Interviewer: The target is the phosphocarrier protein HPr from Planctomycetaceae: MSQMIHRRNVIVRTEHGLHLSPCSRVAQAALKFRSQIWLTKGSVRADAKSVLDLMTLAAGPGAELTLEVTGDDAPEAVEAILHLFEYDLVSASS

The starting nanobody, numbered sequentially along its chain, is: EVQLVESGGGVVQPGGSLRLSCAASGSLLDFDLLYWYRQAAGIERELIATILRGDNTDYVDSVKGRFTISRDNSENTMYLQMNSLRAEDTGLYYCAAYRRRRGRPFQYWGQGTLVTVSS

This is the structural model for those sequences.
């Protein structure tokens, strides 16, 4: 089985950055998939399934992150995480 | 290698205050993130307060305004000041530390200190 890496860029669009609440939402979304999901800011690489890891990115508003996903459900995982960063984190959702 | 030891738990009345301490066997500056968990009966562990290396703090809504996380790097000690305590704050409180080393995550935590809020 080849290890295809799905790589995309995402931008932190939340008003106060990737603080505790958005990190929790990213981790909850990532945990729905079997794929390995990584987010990187500069030299800091975080497991997107870990709230603690995501917090260490210290990503402020406008920060650009690299999303890397590998696994059998990687296409679905990529789409879910892209949607989260683009829409769900910034909307007043219920 | 790294040890964390909590202290300061106890029994307190609603509306009261407690200060928890977390003494580290090494430098707090070695960690990317310091934090507190708590666990009440029948509930999963809850991350309640965080402090980053740069001293940025964050809290869950249920404790915001009542709890304050802080640290004293010269004493290698982290604190949780808990004010206006409520019955739902009863639980086992763990201090913890997190760091990445050569791309690998490491997590350390203590044995916990019990906080009981009852009249």
């Amino acid at each position: 089985m080849s290890q295809m890496i799905h790589r995309r860029n995402v931008i932190v669009r939340t008003e106060h950055g990737l603080h505790l609440s958005p990190c929790s939402r990213v981790a909850q979304a990532a945990l729905k998939f079997r794929s390995q999901i990584w987010l990187t800011k500069g030299s800091v690489r975080a497991d997107a399934k870990s709230v603690l890891d995501l917090m260490t990115l210290a990503a402020g508003p406008g920060a650009e992150l690299t999303l890397e996903v590998t696994g059998d459900d990687a296409p679905e995982a990529v789409e879910a995480i892209l949607h989260l960063f683009e829409y769900d984190l910034v909307s007043a959702s219920s | 290698e790294v040890q964390l030891v909590e202290s300061g738990g106890g029994v307190v009345q609603p509306g009261g205050s407690l200060r928890l301490s977390c003494a580290a066997s090494g430098s707090l500056l070695d960690f990317d993130l310091l934090y507190w968990y708590r666990q009440a009966a029948g509930i999963e562990r809850e991350l309640i307060a965080t402090i980053l290396r740069g001293d940025n703090t964050d809290y869950v809504d249920s404790v915001k305004g009542r709890f304050t996380i802080s640290r004293d790097n010269s004493e290698n000690t982290m604190y949780l000041q808990m004010n206006s305590l409520r019955a739902e704050d009863t639980g086992l409180y763990y201090c913890a530390a997190y760091r990445r080393r050569r791309g690998r995550p490491f997590q350390y935590w203590g044995q916990g200190t019990l906080v009981t809020v009852s009249s």

Designer: Every structure and every effect on binding here is a computational prediction, not a measurement.

Interviewer: The first trial is R100->Y in CDR3. The arginine hydrogen-bonds to the backbone of target R45 and forms a salt bridge with target D53. Is the variant worse at binding than its parent, the starting design?

Designer: Yes, it is predicted to be far worse, so the parent stays. No reliable pose emerges, but losing the positive charge beside target D53 is a likely cause.

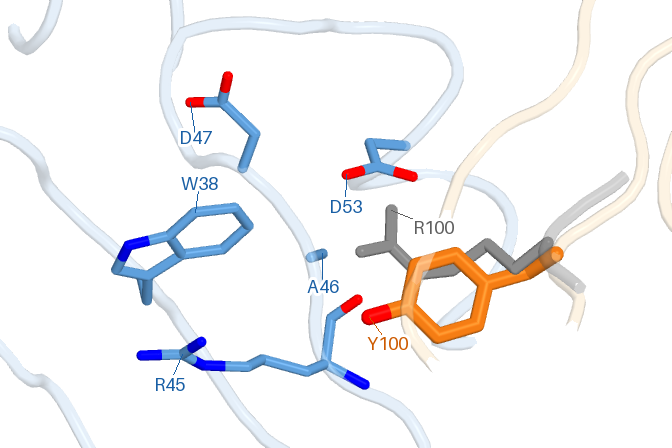
R100->Y laid onto the parent's pose near target R45 and D53, with the old side chain gray, the new one orange and target residues blue. The close-ups each come from a single predicted structure, whose polar contacts are dashed; the description keeps to bonds found in a majority of the models.

Interviewer: Binder D58, in CDR2, rests against target L20 and hydrogen-bonds to its backbone. Does D58->F raise, lower or preserve binding?

Designer: It lowers predicted binding, so D58 stays. The ring's placement is uncertain, but it cannot make that hydrogen bond, which may explain the loss.

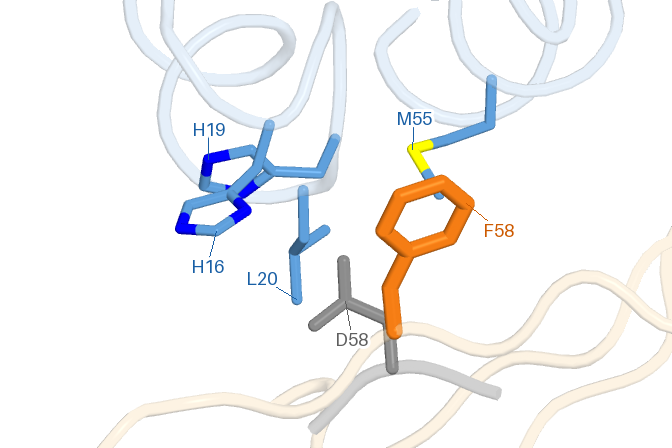
D58->F beside target H19, L20 and M55.

Interviewer: Binder Y98 lies against target L52, D53 and T56 and hydrogen-bonds to that aspartate, while binder Q107 touches target L52. After Y98->A with Q107->E, how well does it bind?

Designer: Probably far less well, so neither is kept. The pose is unclear. I suspect the missing ring, though the two effects aren't separated.

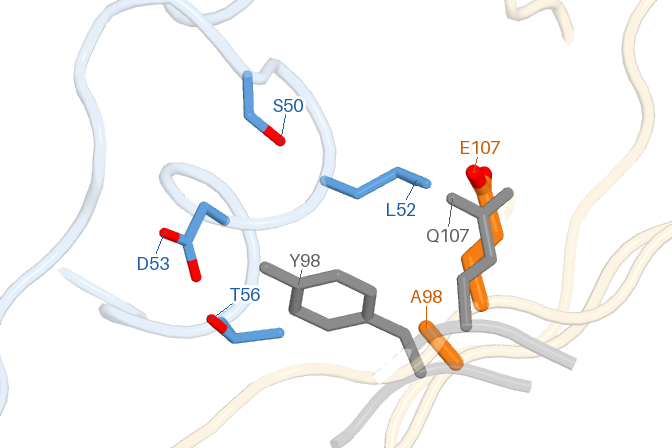
Y98->A and Q107->E with target L52, D53 and T56.

Interviewer: Back at the arginine that meets target R45 and D53, how does R100->K look?

Designer: Promising: predicted binding improves, and this becomes the parent. Lysine keeps the hydrogen bond and salt bridge, and also packs against target D53. Its smaller charged group may fit more snugly.

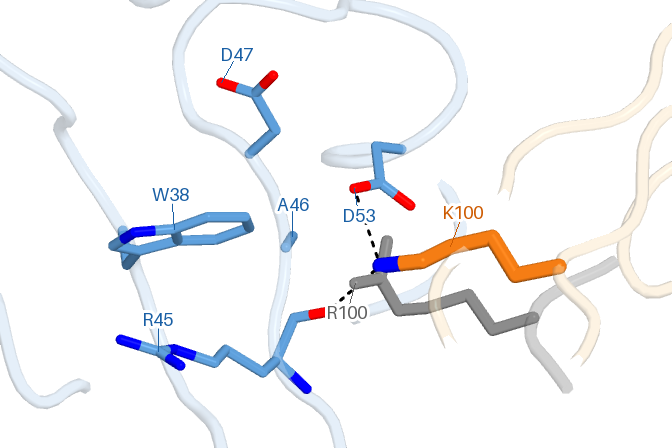
R100->K near target R45, A46 and D53.

Interviewer: Binder Y35, in CDR1, contacts target L52. Is the Y35->I variant worse than the parent?

Designer: No, it's predicted to be better, and it is carried forward. Isoleucine still meets target L52, and a compact aliphatic group may suit that helical leucine. The contacts alone don't explain the gain, since binder T50, V60 and Q107 lose packing against target M55, L20 and L52, respectively.

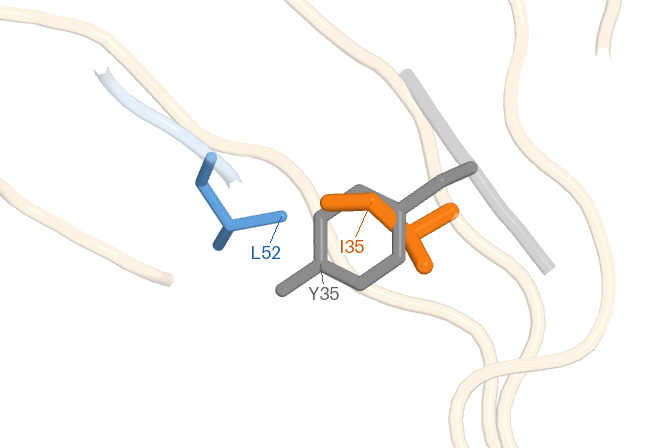
Y35->I next to target L52.

Interviewer: Binder Q107 now only grazes target L52. Does Q107->I raise, lower or preserve binding?

Designer: Preserves it, by prediction, and the parent stays. Isoleucine makes equally marginal contact, so it probably buries little extra surface.

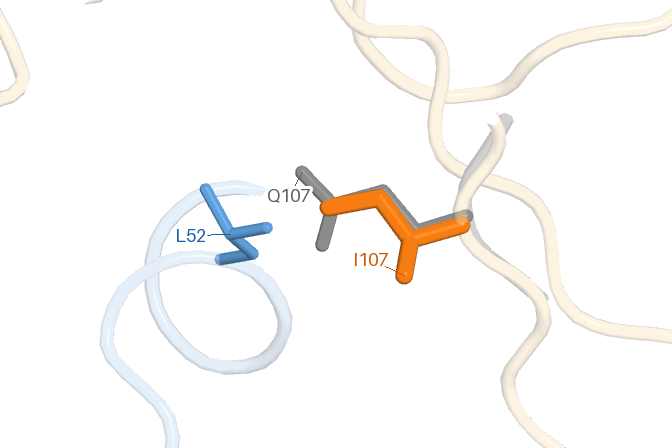
Q107->I with target L52.

Interviewer: Y98->T replaces the tyrosine spanning target L52, D53 and T56. How well does that bind?

Designer: Probably far less well, so tyrosine remains. There is no dependable pose. Threonine has a hydroxyl, but is presumably too short to reach target D53 or cover its neighbours.

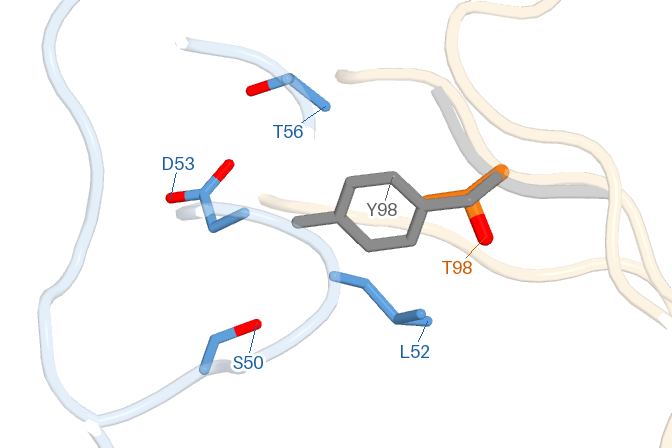
Y98->T laid onto the parent's pose by target L52, D53 and T56.

Interviewer: The binder's own L52, in CDR2, touches target A58. How does L52->W look together with Y98->L, at the tyrosine bonded to target D53?

Designer: Poor; computed binding deteriorates sharply, and both are dropped. With no trustworthy pose, either tryptophan's bulk or the lost tyrosine could be responsible.

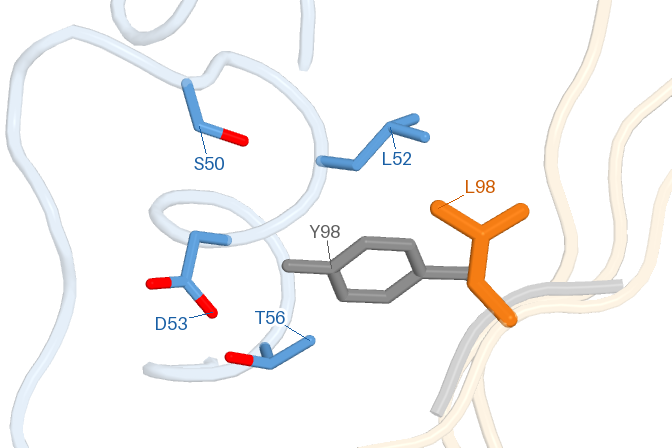
Y98->L laid onto the parent's pose near target L52, D53 and T56.

Interviewer: Y98->A with Q107->E comes up on this parent too, where the tyrosine keeps its contacts but the glutamine only brushes target L52. Is the variant worse?

Designer: Yes, far worse in the prediction, and it is discarded. Again no clear pose forms. Given the threonine result and the tolerance for isoleucine at binder 107, losing tyrosine seems the likelier cause, though glutamate's charge may contribute.

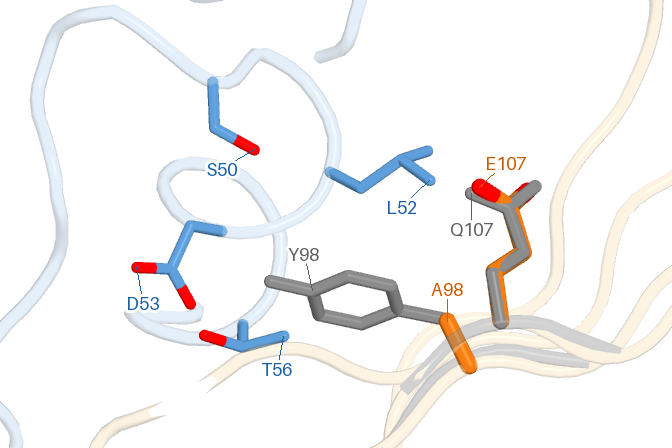
Y98->A and Q107->E beside target L52, D53 and T56.

Interviewer: Binder F106, in CDR3, has no lasting contact with the target. Does F106->Y raise, lower or preserve binding?

Designer: It is expected to preserve it, and isn't adopted. Tyrosine doesn't engage the target either, which probably explains the tie, although binder L33 loses its packing against target M55.

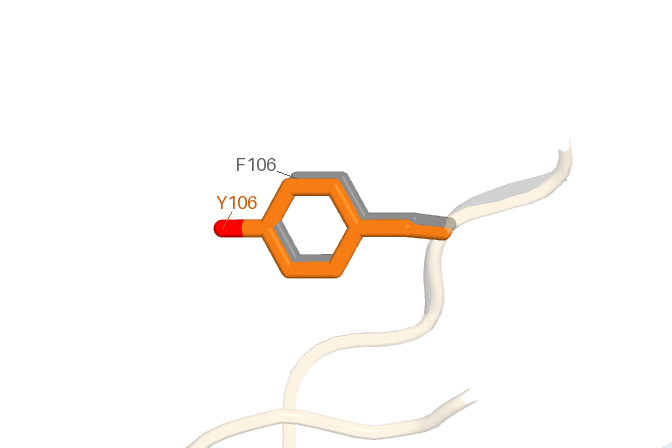
F106->Y, with no target residue close enough to draw.

Interviewer: Binder D58 now sits against target H19 and L20, still bonded to the latter's backbone. After D58->Y, how well does it bind?

Designer: Probably less well, so aspartate stays. Tyrosine touches target H19 and M55, and binder L33 reaches target T56, but this position no longer holds target L20. As with phenylalanine, a ring seems a poor trade for the backbone hydrogen bond.

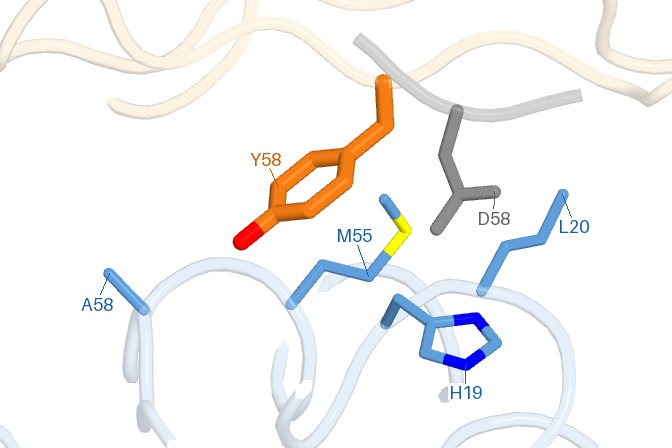
D58->Y among target H19, L20, M55 and A58.

Interviewer: Binder L33, in CDR1, leans on target L52 and M55. How does L33->F look?

Designer: Poor; modelled binding weakens, and leucine is retained. Phenylalanine keeps both contacts and adds target T56. Binder L47 gains target L52, and binder L52 gains target M55, yet binder Y98 stops packing against target D53. The larger ring may shift the interface at the tyrosine's expense.

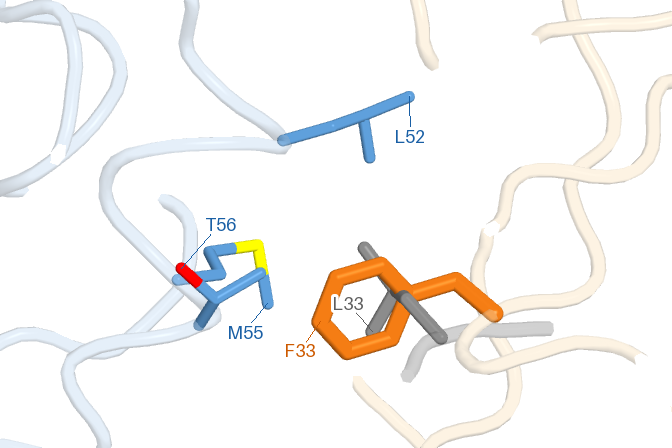
L33->F with target L52, M55 and T56.

Interviewer: D58->V with Y98->L replaces the residues that hydrogen-bond to target L20 and D53. Is that worse than the parent?

Designer: Yes, predicted binding is far worse, so the parent stands. The pose is unresolved, but neither new side chain can hydrogen-bond, and both losses plausibly matter.

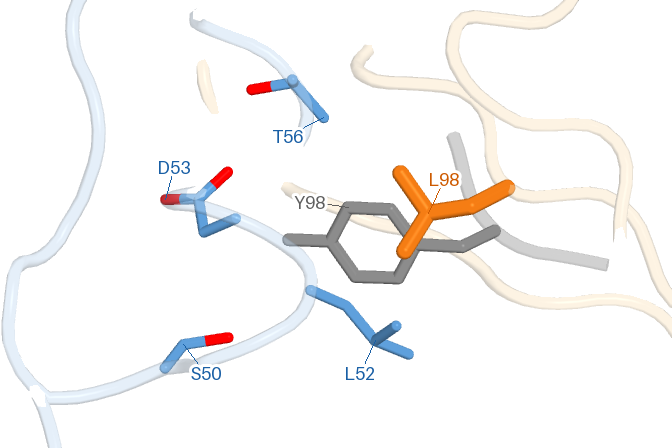
Y98->L near target L52, D53 and T56.

Interviewer: In CDR2, binder T50 hardly reaches target M55, and binder D55 has no consistent target contact. Does T50->I with D55->G raise, lower or preserve binding?

Designer: It raises predicted binding, making this the parent. Isoleucine settles against target M55, glycine stays out of contact, and binder L33 gains target T56. Hydrophobic packing against methionine is a plausible reason, but glycine could also help the loop adjust, so neither gets sole credit.

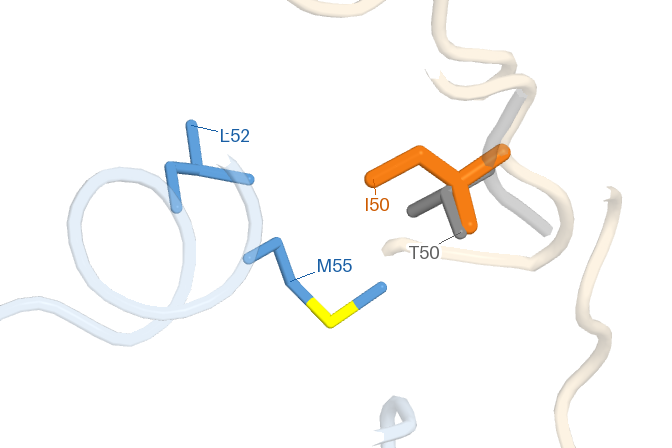
T50->I beside target L52 and M55.

Interviewer: I50->T and K100->R revert the isoleucine on target M55 and the lysine on target R45 and D53. How well does that bind?

Designer: Probably less well, so neither reversion is kept. Threonine only skims target M55, while arginine keeps the salt bridge and packing but lacks the bond to target R45. Binder L33 also loses target T56, and binder D58 loses a hydrogen bond to target H19. Either mutation could contribute.

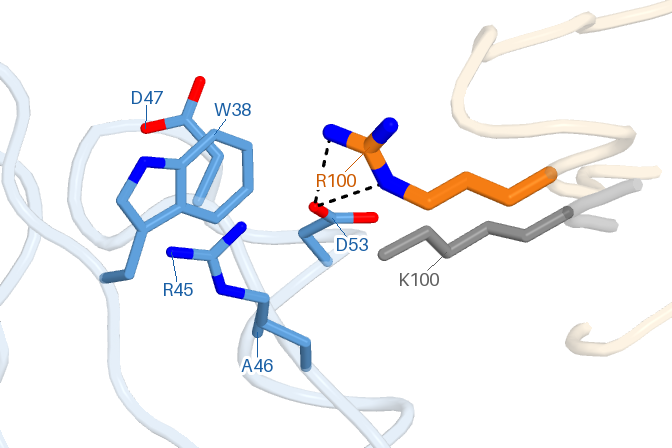
K100->R near target R45, A46 and D53.

Interviewer: How does L52->V look, at the binder leucine touching target A58?

Designer: Unremarkable, with predicted binding about unchanged, so leucine stays. Valine makes only glancing contact with target M55 and A58, suggesting that the leucine's packing adds little.

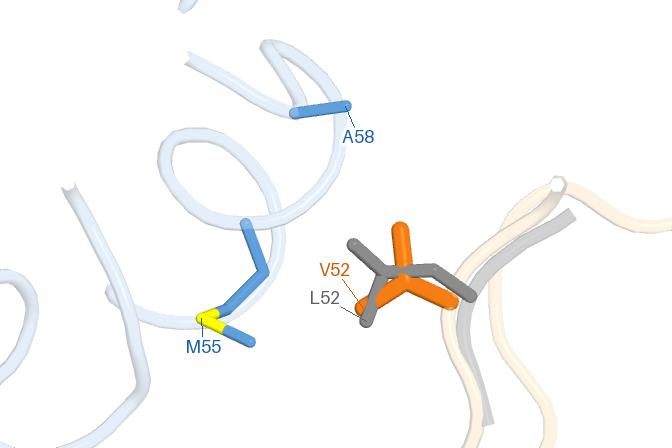
Binder L52->V with target M55 and A58.

Interviewer: Now Y98->L comes alone, replacing the ring across target L52, D53 and T56. Is it worse than the parent?

Designer: Yes, it is computed to be worse, and is set aside. Leucine touches only target L52. Binder K100 gains packing and a hydrogen bond with target T56, but stops packing against target D53. Hydrophobicity alone apparently cannot replace tyrosine's reach and hydroxyl.

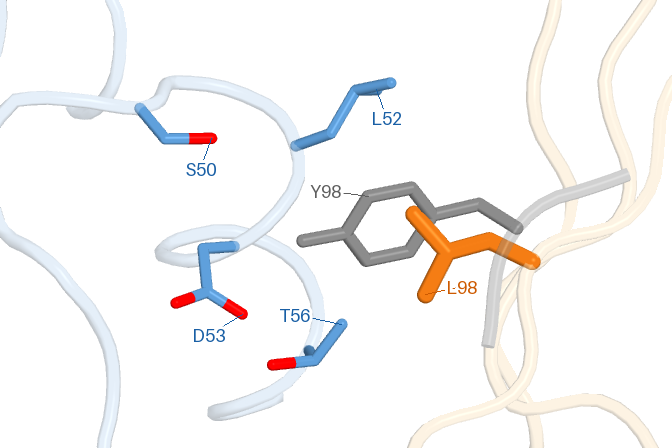
Y98->L beside target S50, L52, D53 and T56.

Interviewer: Binder I35 rests on target L52. Does I35->L raise, lower or preserve binding?

Designer: Preserves it, in the prediction, and the parent stays. Leucine makes the same contact, so either aliphatic shape seems to serve.

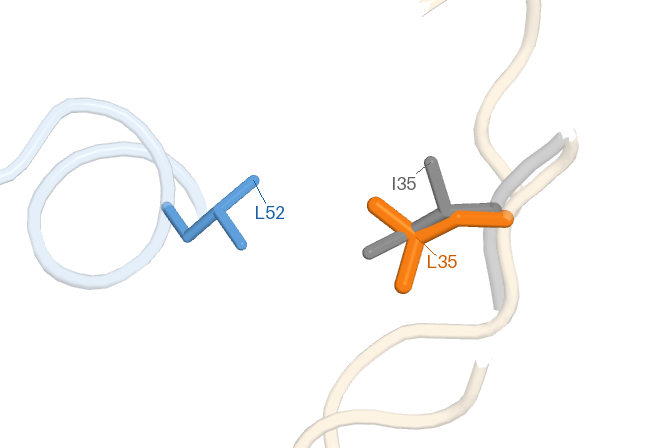
I35->L next to target L52.

Interviewer: Which design comes out best overall?

Designer: The one carrying Y35->I, T50->I, D55->G and R100->K. It has a confidently modelled interface and is predicted to bind far better than the start: EVQLVESGGGVVQPGGSLRLSCAASGSLLDFDLLIWYRQAAGIERELIAIILRGGNTDYVDSVKGRFTISRDNSENTMYLQMNSLRAEDTGLYYCAAYRKRRGRPFQYWGQGTLVTVSS

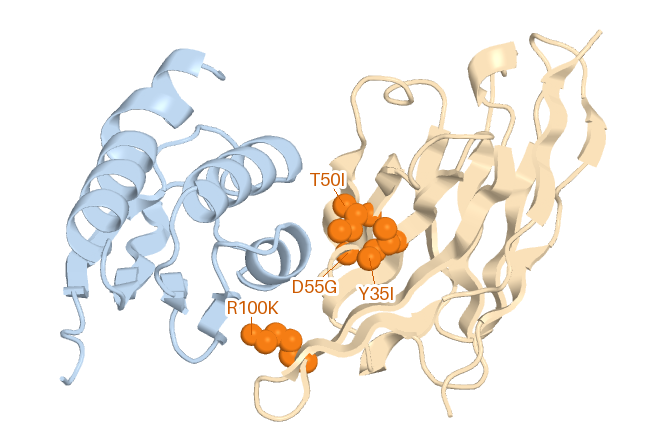
The whole final complex, with the target pale blue, the binder pale orange and side chains that differ from the start as orange spheres.

Interviewer: What does this target want from a binder?

Designer: The predictions favor three polar anchors on the binder. Tyrosine at 98 covers target L52, D53 and T56 and hydrogen-bonds to the aspartate. Lysine at 100, preferred over arginine, pairs with that same aspartate and bonds to the backbone of target R45. Aspartate at 58 bonds to target H19 and the backbone of target L20.

Alongside these, they favor aliphatic side chains against the target's helical L52 and M55: leucine at binder 33, isoleucine or leucine at 35, and probably isoleucine at 50, which arrives together with glycine at 55. Binder positions 52, 106 and 107 each tolerate the one substitution tried alone there. The predictions argue against shrinking binder Y98, removing the charge at 100, or putting aromatic rings at 33 or 58, even when a ring brings new contacts.